Tuning an antibody Fv against the fungal protein Mmf1

The target was the protein Mmf1 from a Dothideomycetes fungus, possibly a single domain of it. The site lay mostly on helices, with neighbouring strands and loops, and mixed hydrophobic with charged side chains. Nothing was measured in a laboratory, and every structure and outcome was computed.

Target sequence: MIEGTVQDRTKQILQNLASVLEAAGSDMSRVIKVNIFLTDMGDFGAMNEVYDTFFTAPKPARTCVAVKSLPLGTDVEIECIASTDSPKL

Starting Fv: VH: EVQLQQSGPELVKPGASVKISCKASGYTSDIVFAHWVKQSHGKSLEWVGYTFIDDGKTGYNQKFKSKATLTLDNSSRTAYMELRSLTSEDSAVYYCVRQYYDDYYENRVYWGQGTTLTVSS VL: DIKMTQSPSSMYASLGERVTITCKASQGLYRALSWFQQKPGKSPKTLIYRISNLMDGVPSRFSGSGSGQDYSLTISSLEYEDMGIYYCLQSLSKSLTFGAGTKLELK

In silico complex, binder last:
């Protein structure tokens, strides 16, 4: 878990996702679904402002929900589904 | 258009409690934070706290934690702020402030008309 | 907690004049910056959300700009009904914090 603000953790997660997508022959523009998990919906605004810096229109479908806790004591987790150029999926 | 209607002005004695209401209409978003803001004598604005409308969870400014209690009636979509153990320093205009996120997750802020509280011996 | 430093605290301006009010945040806000107006005896009314977007019904003479920590509200040609107090507001954090206000008065 990165120390700092929920903005810092959101940024790190999205940067890591971008790197994973690049390695898989994809990119953030090919993301079709994002799921966001917060331990406190009061953090929605801060998370959302960072999120907006990583996606342009048309933005992927998005779900954001509050959960009781997350692994390693973090306050935010993000996962996504993206398309690739792979001939077999 | 979002419209916020607050309860009317209150004139109360020191030591009493008061409960101020705020009802919203005209919006379609499910991501809404109901904030309360204190303005003393037209001075700077102070944030009191919020209620998240979906689940009723709250967050408070530490300065107001022992003074204010924020509640929500889900059926009427009415937010409440109760102020307790009133003193003359609690005399102010109190605003409800709704922070709405639209379909593109861009927030907007709307203001209630204000509720004037006068605490007088 | 995010501090908002607004300037000037007050100003006089003439009808038709271009007016600019500034707001500096103690940290970057991304796009979580709004401007609102409060006329004497009235409730506040949001003019601009997310730095530069006009709320419905707000005249086009109002505009907002800025990035990072520095933001401005501009009135391109002052009209009589524009007098009042203008505030900036950050909504990045869980709490809302406000500038101290700029009182705009007619010369």
């Amino acid at each position: 878990m990165i120390e700092g603000t929920v903005q810092d953790r959101t940024k790190q997660i999205l940067q890591n996702l971008a790197s994973v997508l690049e390695a898989a022959g994809s990119d953030m523009s090919r993301v079709i679904k994002v799921n966001i998990f917060l331990t406190d919906m009061g953090d929605f605004g801060a998370m959302n402002e960072v999120y907006d810096t990583f996606f342009t229109a048309p933005k992927p479908a998005r779900t954001c929900v509050a959960v009781k806790s997350l692994p390693l004591g973090t306050d935010v987790e993000i996962e996504c589904i993206a398309s690739t150029d792979s001939p077999k999926l | 258009e979002v419209q916020l209607q607050q309860s009317g002005p209150e004139l109360v004695k020191p030591g009493a409690s008061v409960k101020i209401s705020c009802k919203a209409s005209g919006y379609t978003s499910d991501i809404v934070f109901a904030h309360w803001v204190k303005q003393s004598h037209g001075k700077s604005l102070e944030w009191v706290g919020y209620t998240f409308i979906d689940d009723g969870k709250t967050g408070y400014n530490q300065k107001f934690k022992s003074k204010a209690t924020l509640t929500l009636d889900n059926s009427s979509r009415t937010a409440y702020m109760e102020l307790r153990s009133l003193t003359s320093e609690d005399s102010a205009v109190y605003y409800c402030v709704r922070q709405y996120y639209d379909d593109y997750y861009e927030n907007r802020v709307y203001w209630g008309q204000g509720t004037t509280l006068t605490v007088s011996s | 907690d995010i501090k908002m430093t607004q300037s000037p605290s007050s100003m006089y301006a003439s009808l038709g004049e271009r007016v600019t009010i500034t707001c500096k945040a103690s940290q970057g806000l991304y796009r979580a910056l709004s401007w609102f107006q409060q006329k004497p005896g009235k409730s506040p009314k949001t003019l601009i959300y997310r730095i530069s977007n006009l709320m419905d019904g707000v005249p086009s003479r109002f505009s907002g700009s800025g990035s990072g920590q520095d933001y401005s509200l501009t009135i391109s040609s002052l009209e009589y009904e524009d007098m009042g107090i203008y505030y900036c507001l950050q909504s990045l954090s869980k709490s809302l914090t406000f500038g101290a206000g700029t009182k705009l008065e007619l010369k």

Binder residues carry HC or LC for the heavy or light chain, numbered sequentially along each chain rather than by an antibody scheme. All other residues are the target's. The site ran from Asp40 to Thr53 and took in Gln7, the Ala57 to Lys59 loop, and strand residues Arg62, Cys64 and Ala66. Initially the heavy chain covered Met41 and Phe44, while the light chain faced Ala46 and the acidic residues. Each step edited the best design so far, called the parent.

The first step, HC F33Y + HC F52Q, was likely a setback. HC Phe33 in CDR-H1 had packed against Met41 and Phe44, and HC Phe52 in CDR-H2 against Met41. Their replacements instead hydrogen bonded to the backbone around Gly42. Polar bonds were apparently poor compensation for uncovering hydrophobic side chains, and the parent stayed.

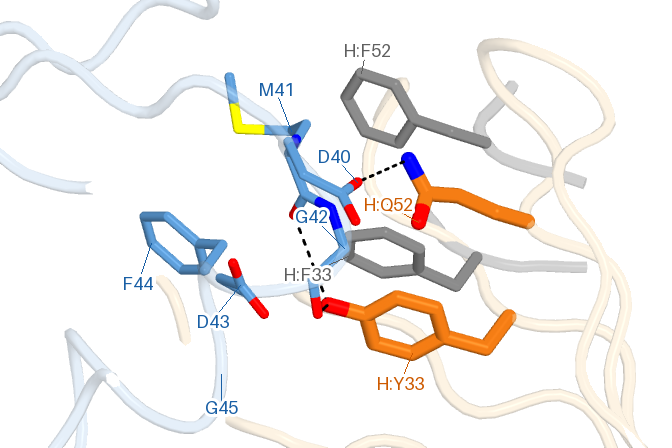
HC F33Y + HC F52Q beside target Met41, Gly42 and Phe44, with old side chains gray, new ones orange and target residues blue. Only one of the repeated predictions is pictured each time, with dashes for its possible hydrogen bonds; the discussion ignores those that don't recur across predictions.

With HC F33H + LC Y30N, the binder was predicted to be far looser than the parent. The edits replaced the phenyl ring over Met41 and Phe44 and the CDR-L1 tyrosine lying on Glu49, Val50 and Thr53. No reliable pose emerged, perhaps because both replacements were smaller and more polar.

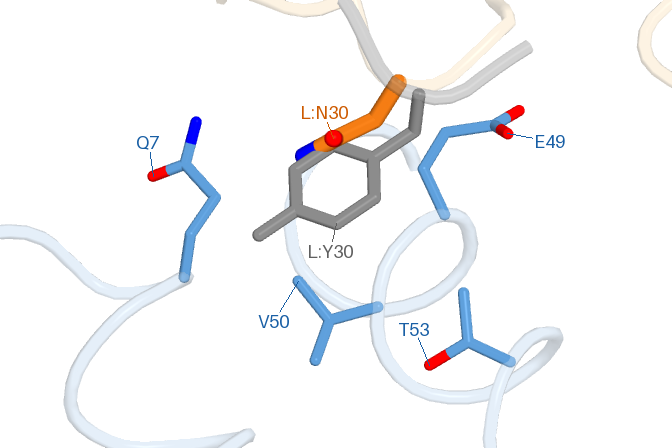
LC Y30N near target Glu49, Val50 and Thr53.

Under HC I31V + HC Y50G + LC R31E + LC L92P, predicted affinity fell sharply, and the Fv could not be placed with confidence. HC Ile31 had touched Phe44, and HC Tyr50 had grazed Asp40 and Gly42. LC Arg31 had bonded through its backbone to Glu49, which a glutamate might repel. LC Leu92 in CDR-L3 had shared a backbone hydrogen bond with Ala46, which proline could have disturbed.

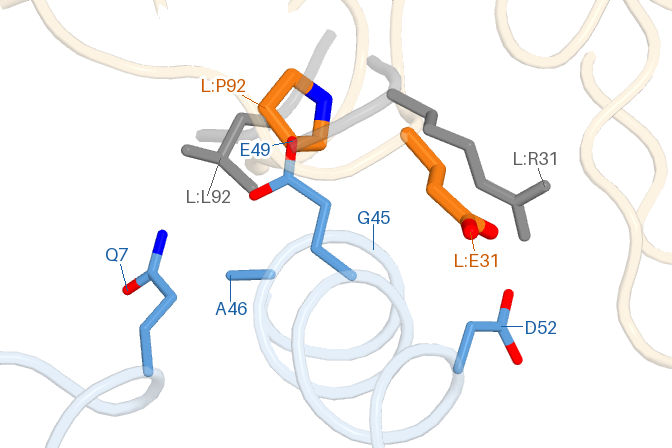
LC L92P + LC R31E near target Ala46, Glu49 and Asp52.

HC D54Q + HC K57V was likely an improvement and became the parent. Neither CDR-H2 position touched the target consistently before or after, so the contacts did not explain the gain.

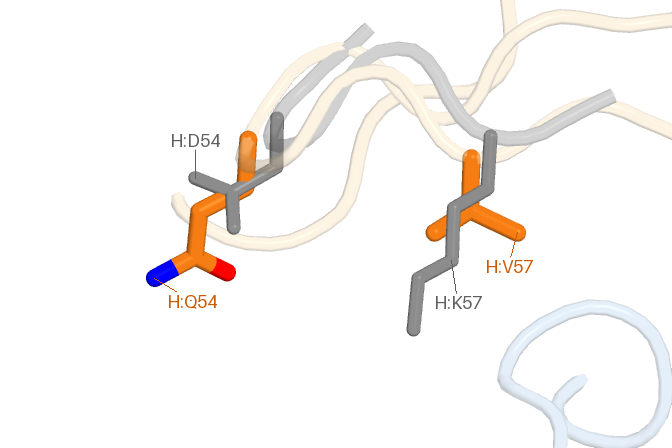
HC D54Q + HC K57V, with no target residue close enough to be drawn.

HC I31N + HC N107D + LC L29P + LC Y30R left the binder likely much looser, with no dependable pose. HC Ile31 and LC Tyr30 had packed on Phe44 and the helix around Glu49, respectively, while HC Asn107 and LC Leu29 had only brushed Glu49. Lost hydrophobic cover, an acid near Glu49 or a proline in CDR-L1 could each have contributed.

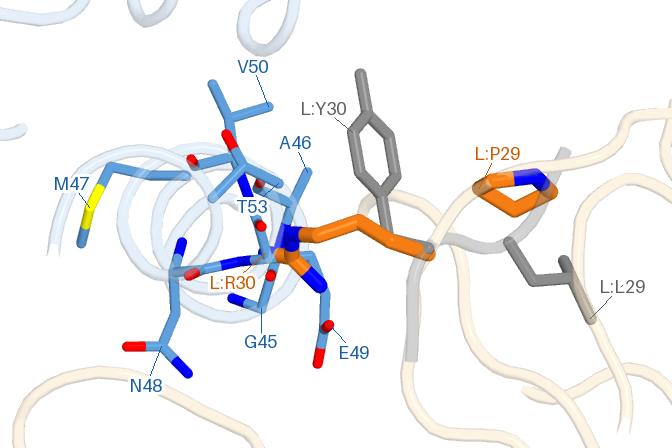
LC Y30R + LC L29P laid onto the parent's pose near target Glu49, Val50 and Thr53.

Under LC Y30R + LC L92Y, modelled affinity went down. LC Tyr92 kept the leucine's contacts with Ala46 and Glu49 and added packing and a hydrogen bond at Gln7. LC Arg30, however, lost Val50 and Thr53 and formed no salt bridge, which may have outweighed that gain.

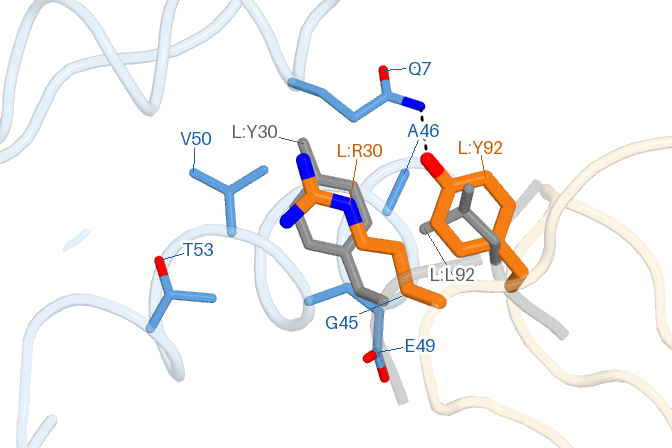
LC L92Y + LC Y30R near target Gln7, Ala46, Glu49 and Thr53.

HC I31W + LC R31N was probably a setback. The tryptophan reached beyond Phe44 to Met41 and Cys64, and the asparagine retained the backbone bond to Glu49. The contacts offered no explanation, although losing a positive charge near an acidic surface may have mattered.

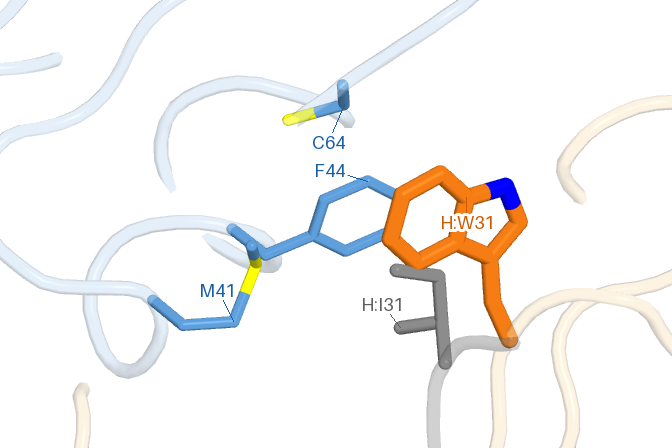
HC I31W beside target Met41, Phe44 and Cys64.

With HC Y50F + HC Y105N + LC R31K + LC L92Y, the binder was predicted to be tighter, and all four edits were carried forward. HC Phe50 packed on Met41 and Gly42, where the tyrosine had made only glancing contact. HC Asn105 in CDR-H3 gave up the tyrosine's hold on Phe44, Asn48 and Arg62. LC Lys31 kept the backbone bond to Glu49, and LC Tyr92 again reached Gln7. The pose shifted, bringing HC Ile31 onto Arg62, HC Val57 onto Ala66 and HC Asp103 into a backbone hydrogen bond with Lys59. The gain may have reflected this reseating as a whole.

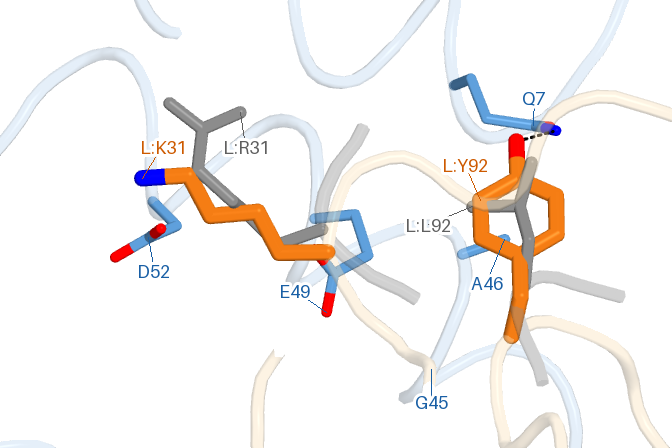
LC L92Y + LC R31K near target Gln7, Ala46 and Glu49.

Under HC E106D + LC Y30R, predicted affinity rose, giving a new parent. The shorter CDR-H3 acid stopped packing on Lys59 but kept its hydrogen bond to Asn48 and salt bridges to Lys59 and Arg62, still close to the like-charged Asp52. LC Tyr30 had by then touched only Glu49, whereas the arginine packed on Glu49, Asp52 and Thr53 and formed salt bridges with both acids. These bridges had been absent in the sixth step, suggesting that the arginine's value depended on the pose.

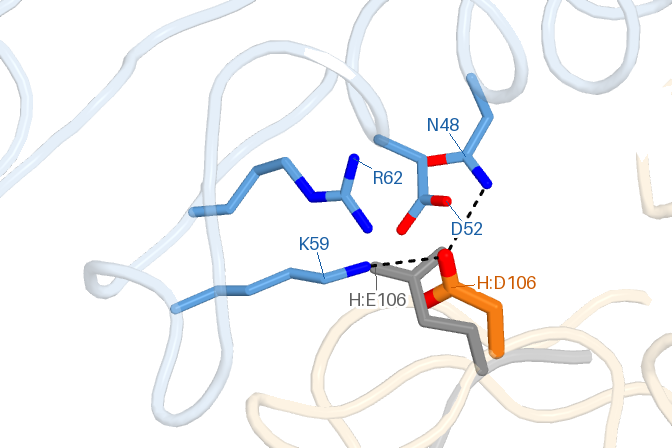
HC E106D among target Asn48, Asp52, Lys59 and Arg62.

HC N107R + LC S91L was likely a large setback. HC Arg107 turned a marginal contact with Glu49 into a salt bridge, and LC Leu91, like the serine, only grazed Gly45. Meanwhile HC Asp103 lost Lys59, and HC Tyr104 left Ala57 and Pro58. The added bulk may have displaced CDR-H3.

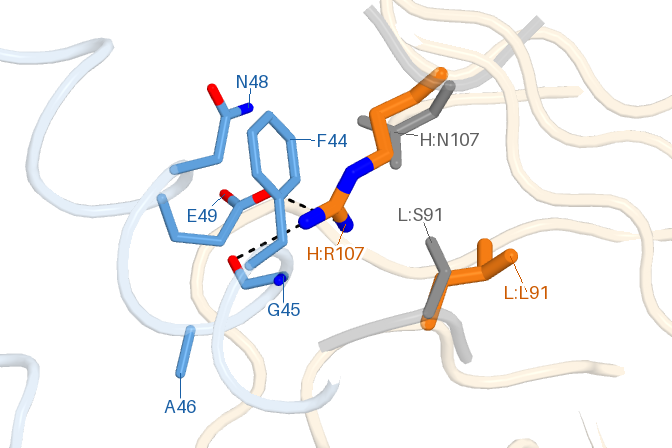
HC N107R + LC S91L near target Gly45 and Glu49.

HC F50L + HC Y101W made the binder likely far looser, and its placement was uncertain. HC Phe50 had lain on Met41 and Gly42, and HC Tyr101 on Phe44 and Asn48. Both replacements remained hydrophobic, so shape may have mattered as much as chemistry.

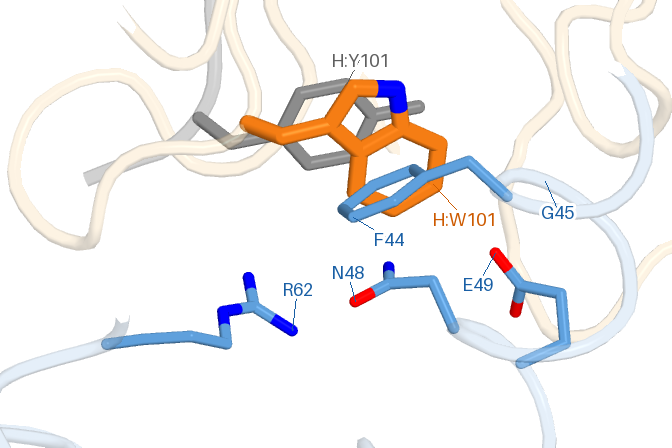
HC Y101W laid onto the parent's pose near target Phe44 and Asn48.

Under HC F50P + HC D106Y + LC R50K + LC Y92R, computed affinity dropped steeply, again without a trustworthy pose. The edits removed a ring on Met41, the acid paired with Lys59 and Arg62, and the ring reaching Gln7. They also shortened the CDR-L2 arginine that bridged Glu49 and Asp52. No single edit could be blamed.

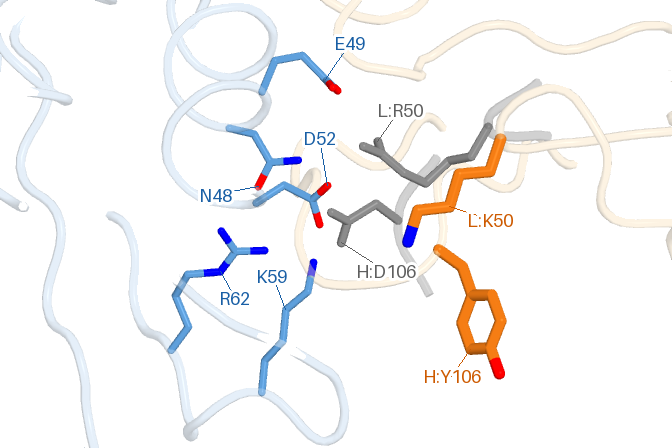
HC D106Y + LC R50K laid onto the parent's pose near target Glu49, Asp52, Lys59 and Arg62.

HC Y104L + LC R30N + LC K31R + LC Y92W was probably a major setback. HC Leu104 lost Ala57 and Pro58, and LC Trp92 held Ala46 but lost Gln7 and Glu49. LC Arg31 took over the salt bridges to Glu49 and Asp52 that LC Asn30 could not make. That apparently failed to offset the losses, which included the HC Asp103 bond to Lys59 and the HC Asp106 bridge to Arg62.

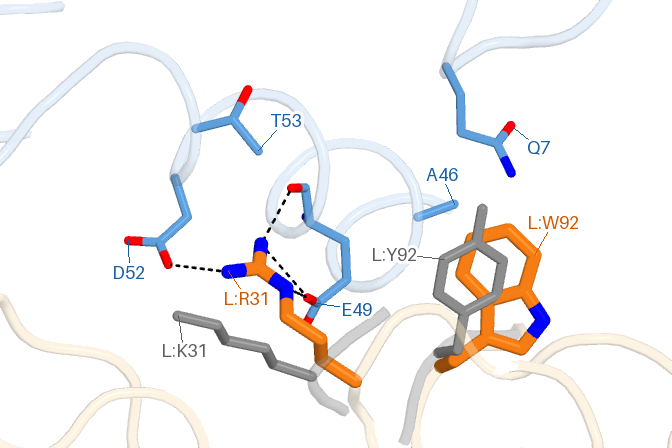
LC Y92W + LC K31R near target Gln7, Ala46, Glu49 and Asp52.

With HC F33V + HC D103T + HC Y104V + LC S93Y, binding was predicted to be much looser, and no convincing pose was found. Valines replaced the rings on Met41 and Phe44 and on Ala57 and Pro58, plausibly leaving gaps. The other edits altered the residue bonded to the Lys59 backbone and enlarged a serine skimming Gly42.

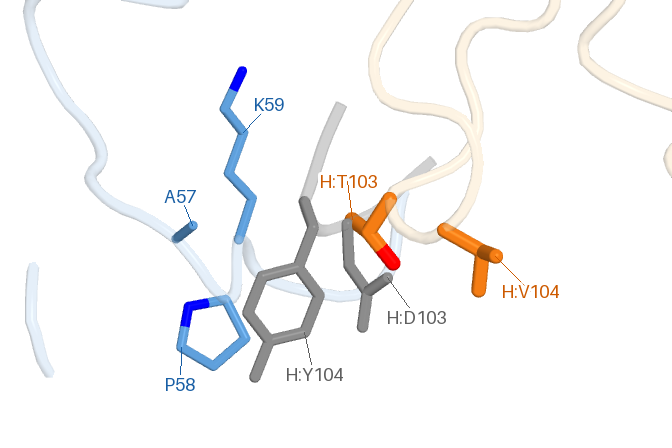
HC D103T + HC Y104V laid onto the parent's pose near target Ala57, Pro58 and Lys59.

Under HC F50Y + HC V57K, which restored two starting residues, predicted affinity fell markedly. HC Tyr50 still packed on Met41 and Gly42 and added a hydrogen bond to the Gly42 backbone, HC Lys57 still touched Ala66, and HC Tyr104 lost Ala57. These small changes hardly explained the drop, though burying polar groups may have been costly.

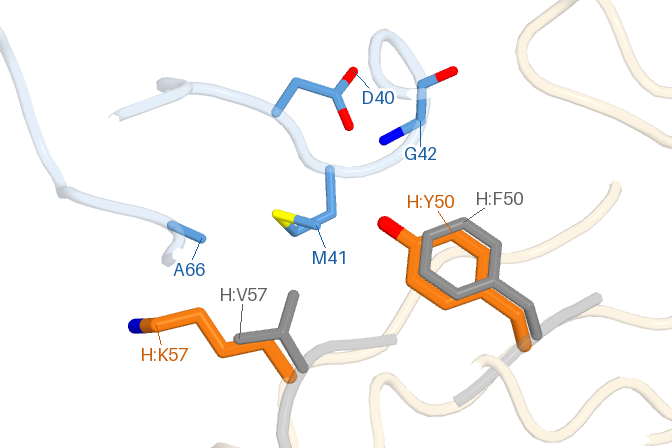
HC F50Y + HC V57K near target Met41, Gly42 and Ala66.

HC F33M + LC L29M + LC R30K + LC R50Q was likely a severe setback. HC Met33 kept Phe44 but lost Met41, and LC Met29 lost the leucine's faint touch on Glu49. Neither LC Lys30 nor LC Gln50 preserved the arginines' salt bridges to Glu49 and Asp52. CDR-H3 also released the Ala57 to Lys59 loop, and new CDR-H2 contacts with Phe44, Arg62 and Thr63 apparently did not compensate.

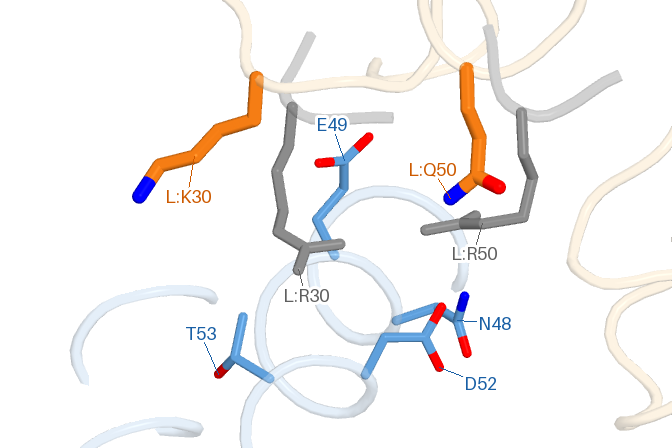
LC R30K + LC R50Q near target Glu49, Asp52 and Thr53.

The best design was therefore that of the ninth step, carrying HC Y50F + HC D54Q + HC K57V + HC Y105N + HC E106D + LC Y30R + LC R31K + LC L92Y. It was predicted to bind far better than the start, with a confidently modelled interface.

Final Fv: VH: EVQLQQSGPELVKPGASVKISCKASGYTSDIVFAHWVKQSHGKSLEWVGFTFIQDGVTGYNQKFKSKATLTLDNSSRTAYMELRSLTSEDSAVYYCVRQYYDDYNDNRVYWGQGTTLTVSS VL: DIKMTQSPSSMYASLGERVTITCKASQGLRKALSWFQQKPGKSPKTLIYRISNLMDGVPSRFSGSGSGQDYSLTISSLEYEDMGIYYCLQSYSKSLTFGAGTKLELK

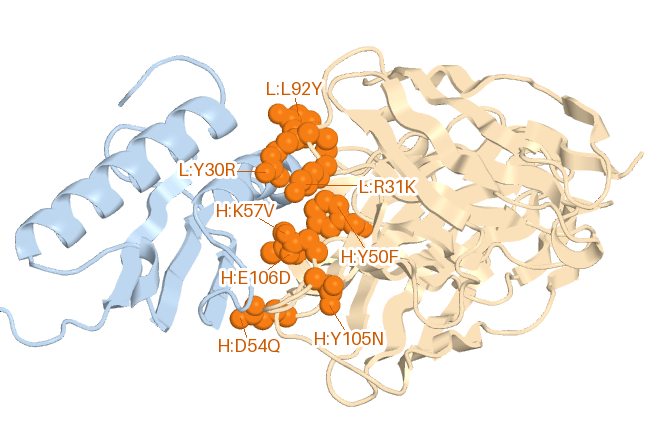
The whole final complex, with the target pale blue, the binder pale orange and side chains differing from the start as orange spheres.

Because edits always came in groups, preferences at single positions remained inferences. The predictions favored hydrophobic cover around Met41 and Phe44 from HC Ile31, HC Phe33, HC Phe50, HC Phe52 and HC Tyr101, with HC Val57 on Ala66. They favored complementary charge, with LC Arg30 and LC Arg50 facing Glu49 and Asp52, LC Lys94 (never varied) facing Asp40 and Asp43, and HC Asp106 facing Lys59 and Arg62. At the edges, they favored LC Tyr92 spanning Gln7 and Ala46, HC Tyr104 on Ala57 and Pro58, and the HC Asp103 backbone bond to Lys59. They disfavored replacing HC Phe33, putting polar groups on the hydrophobic patch, removing positive charge opposite the acidic helix, and adding bulk near Gly45, even when such changes brought a new hydrogen bond or salt bridge.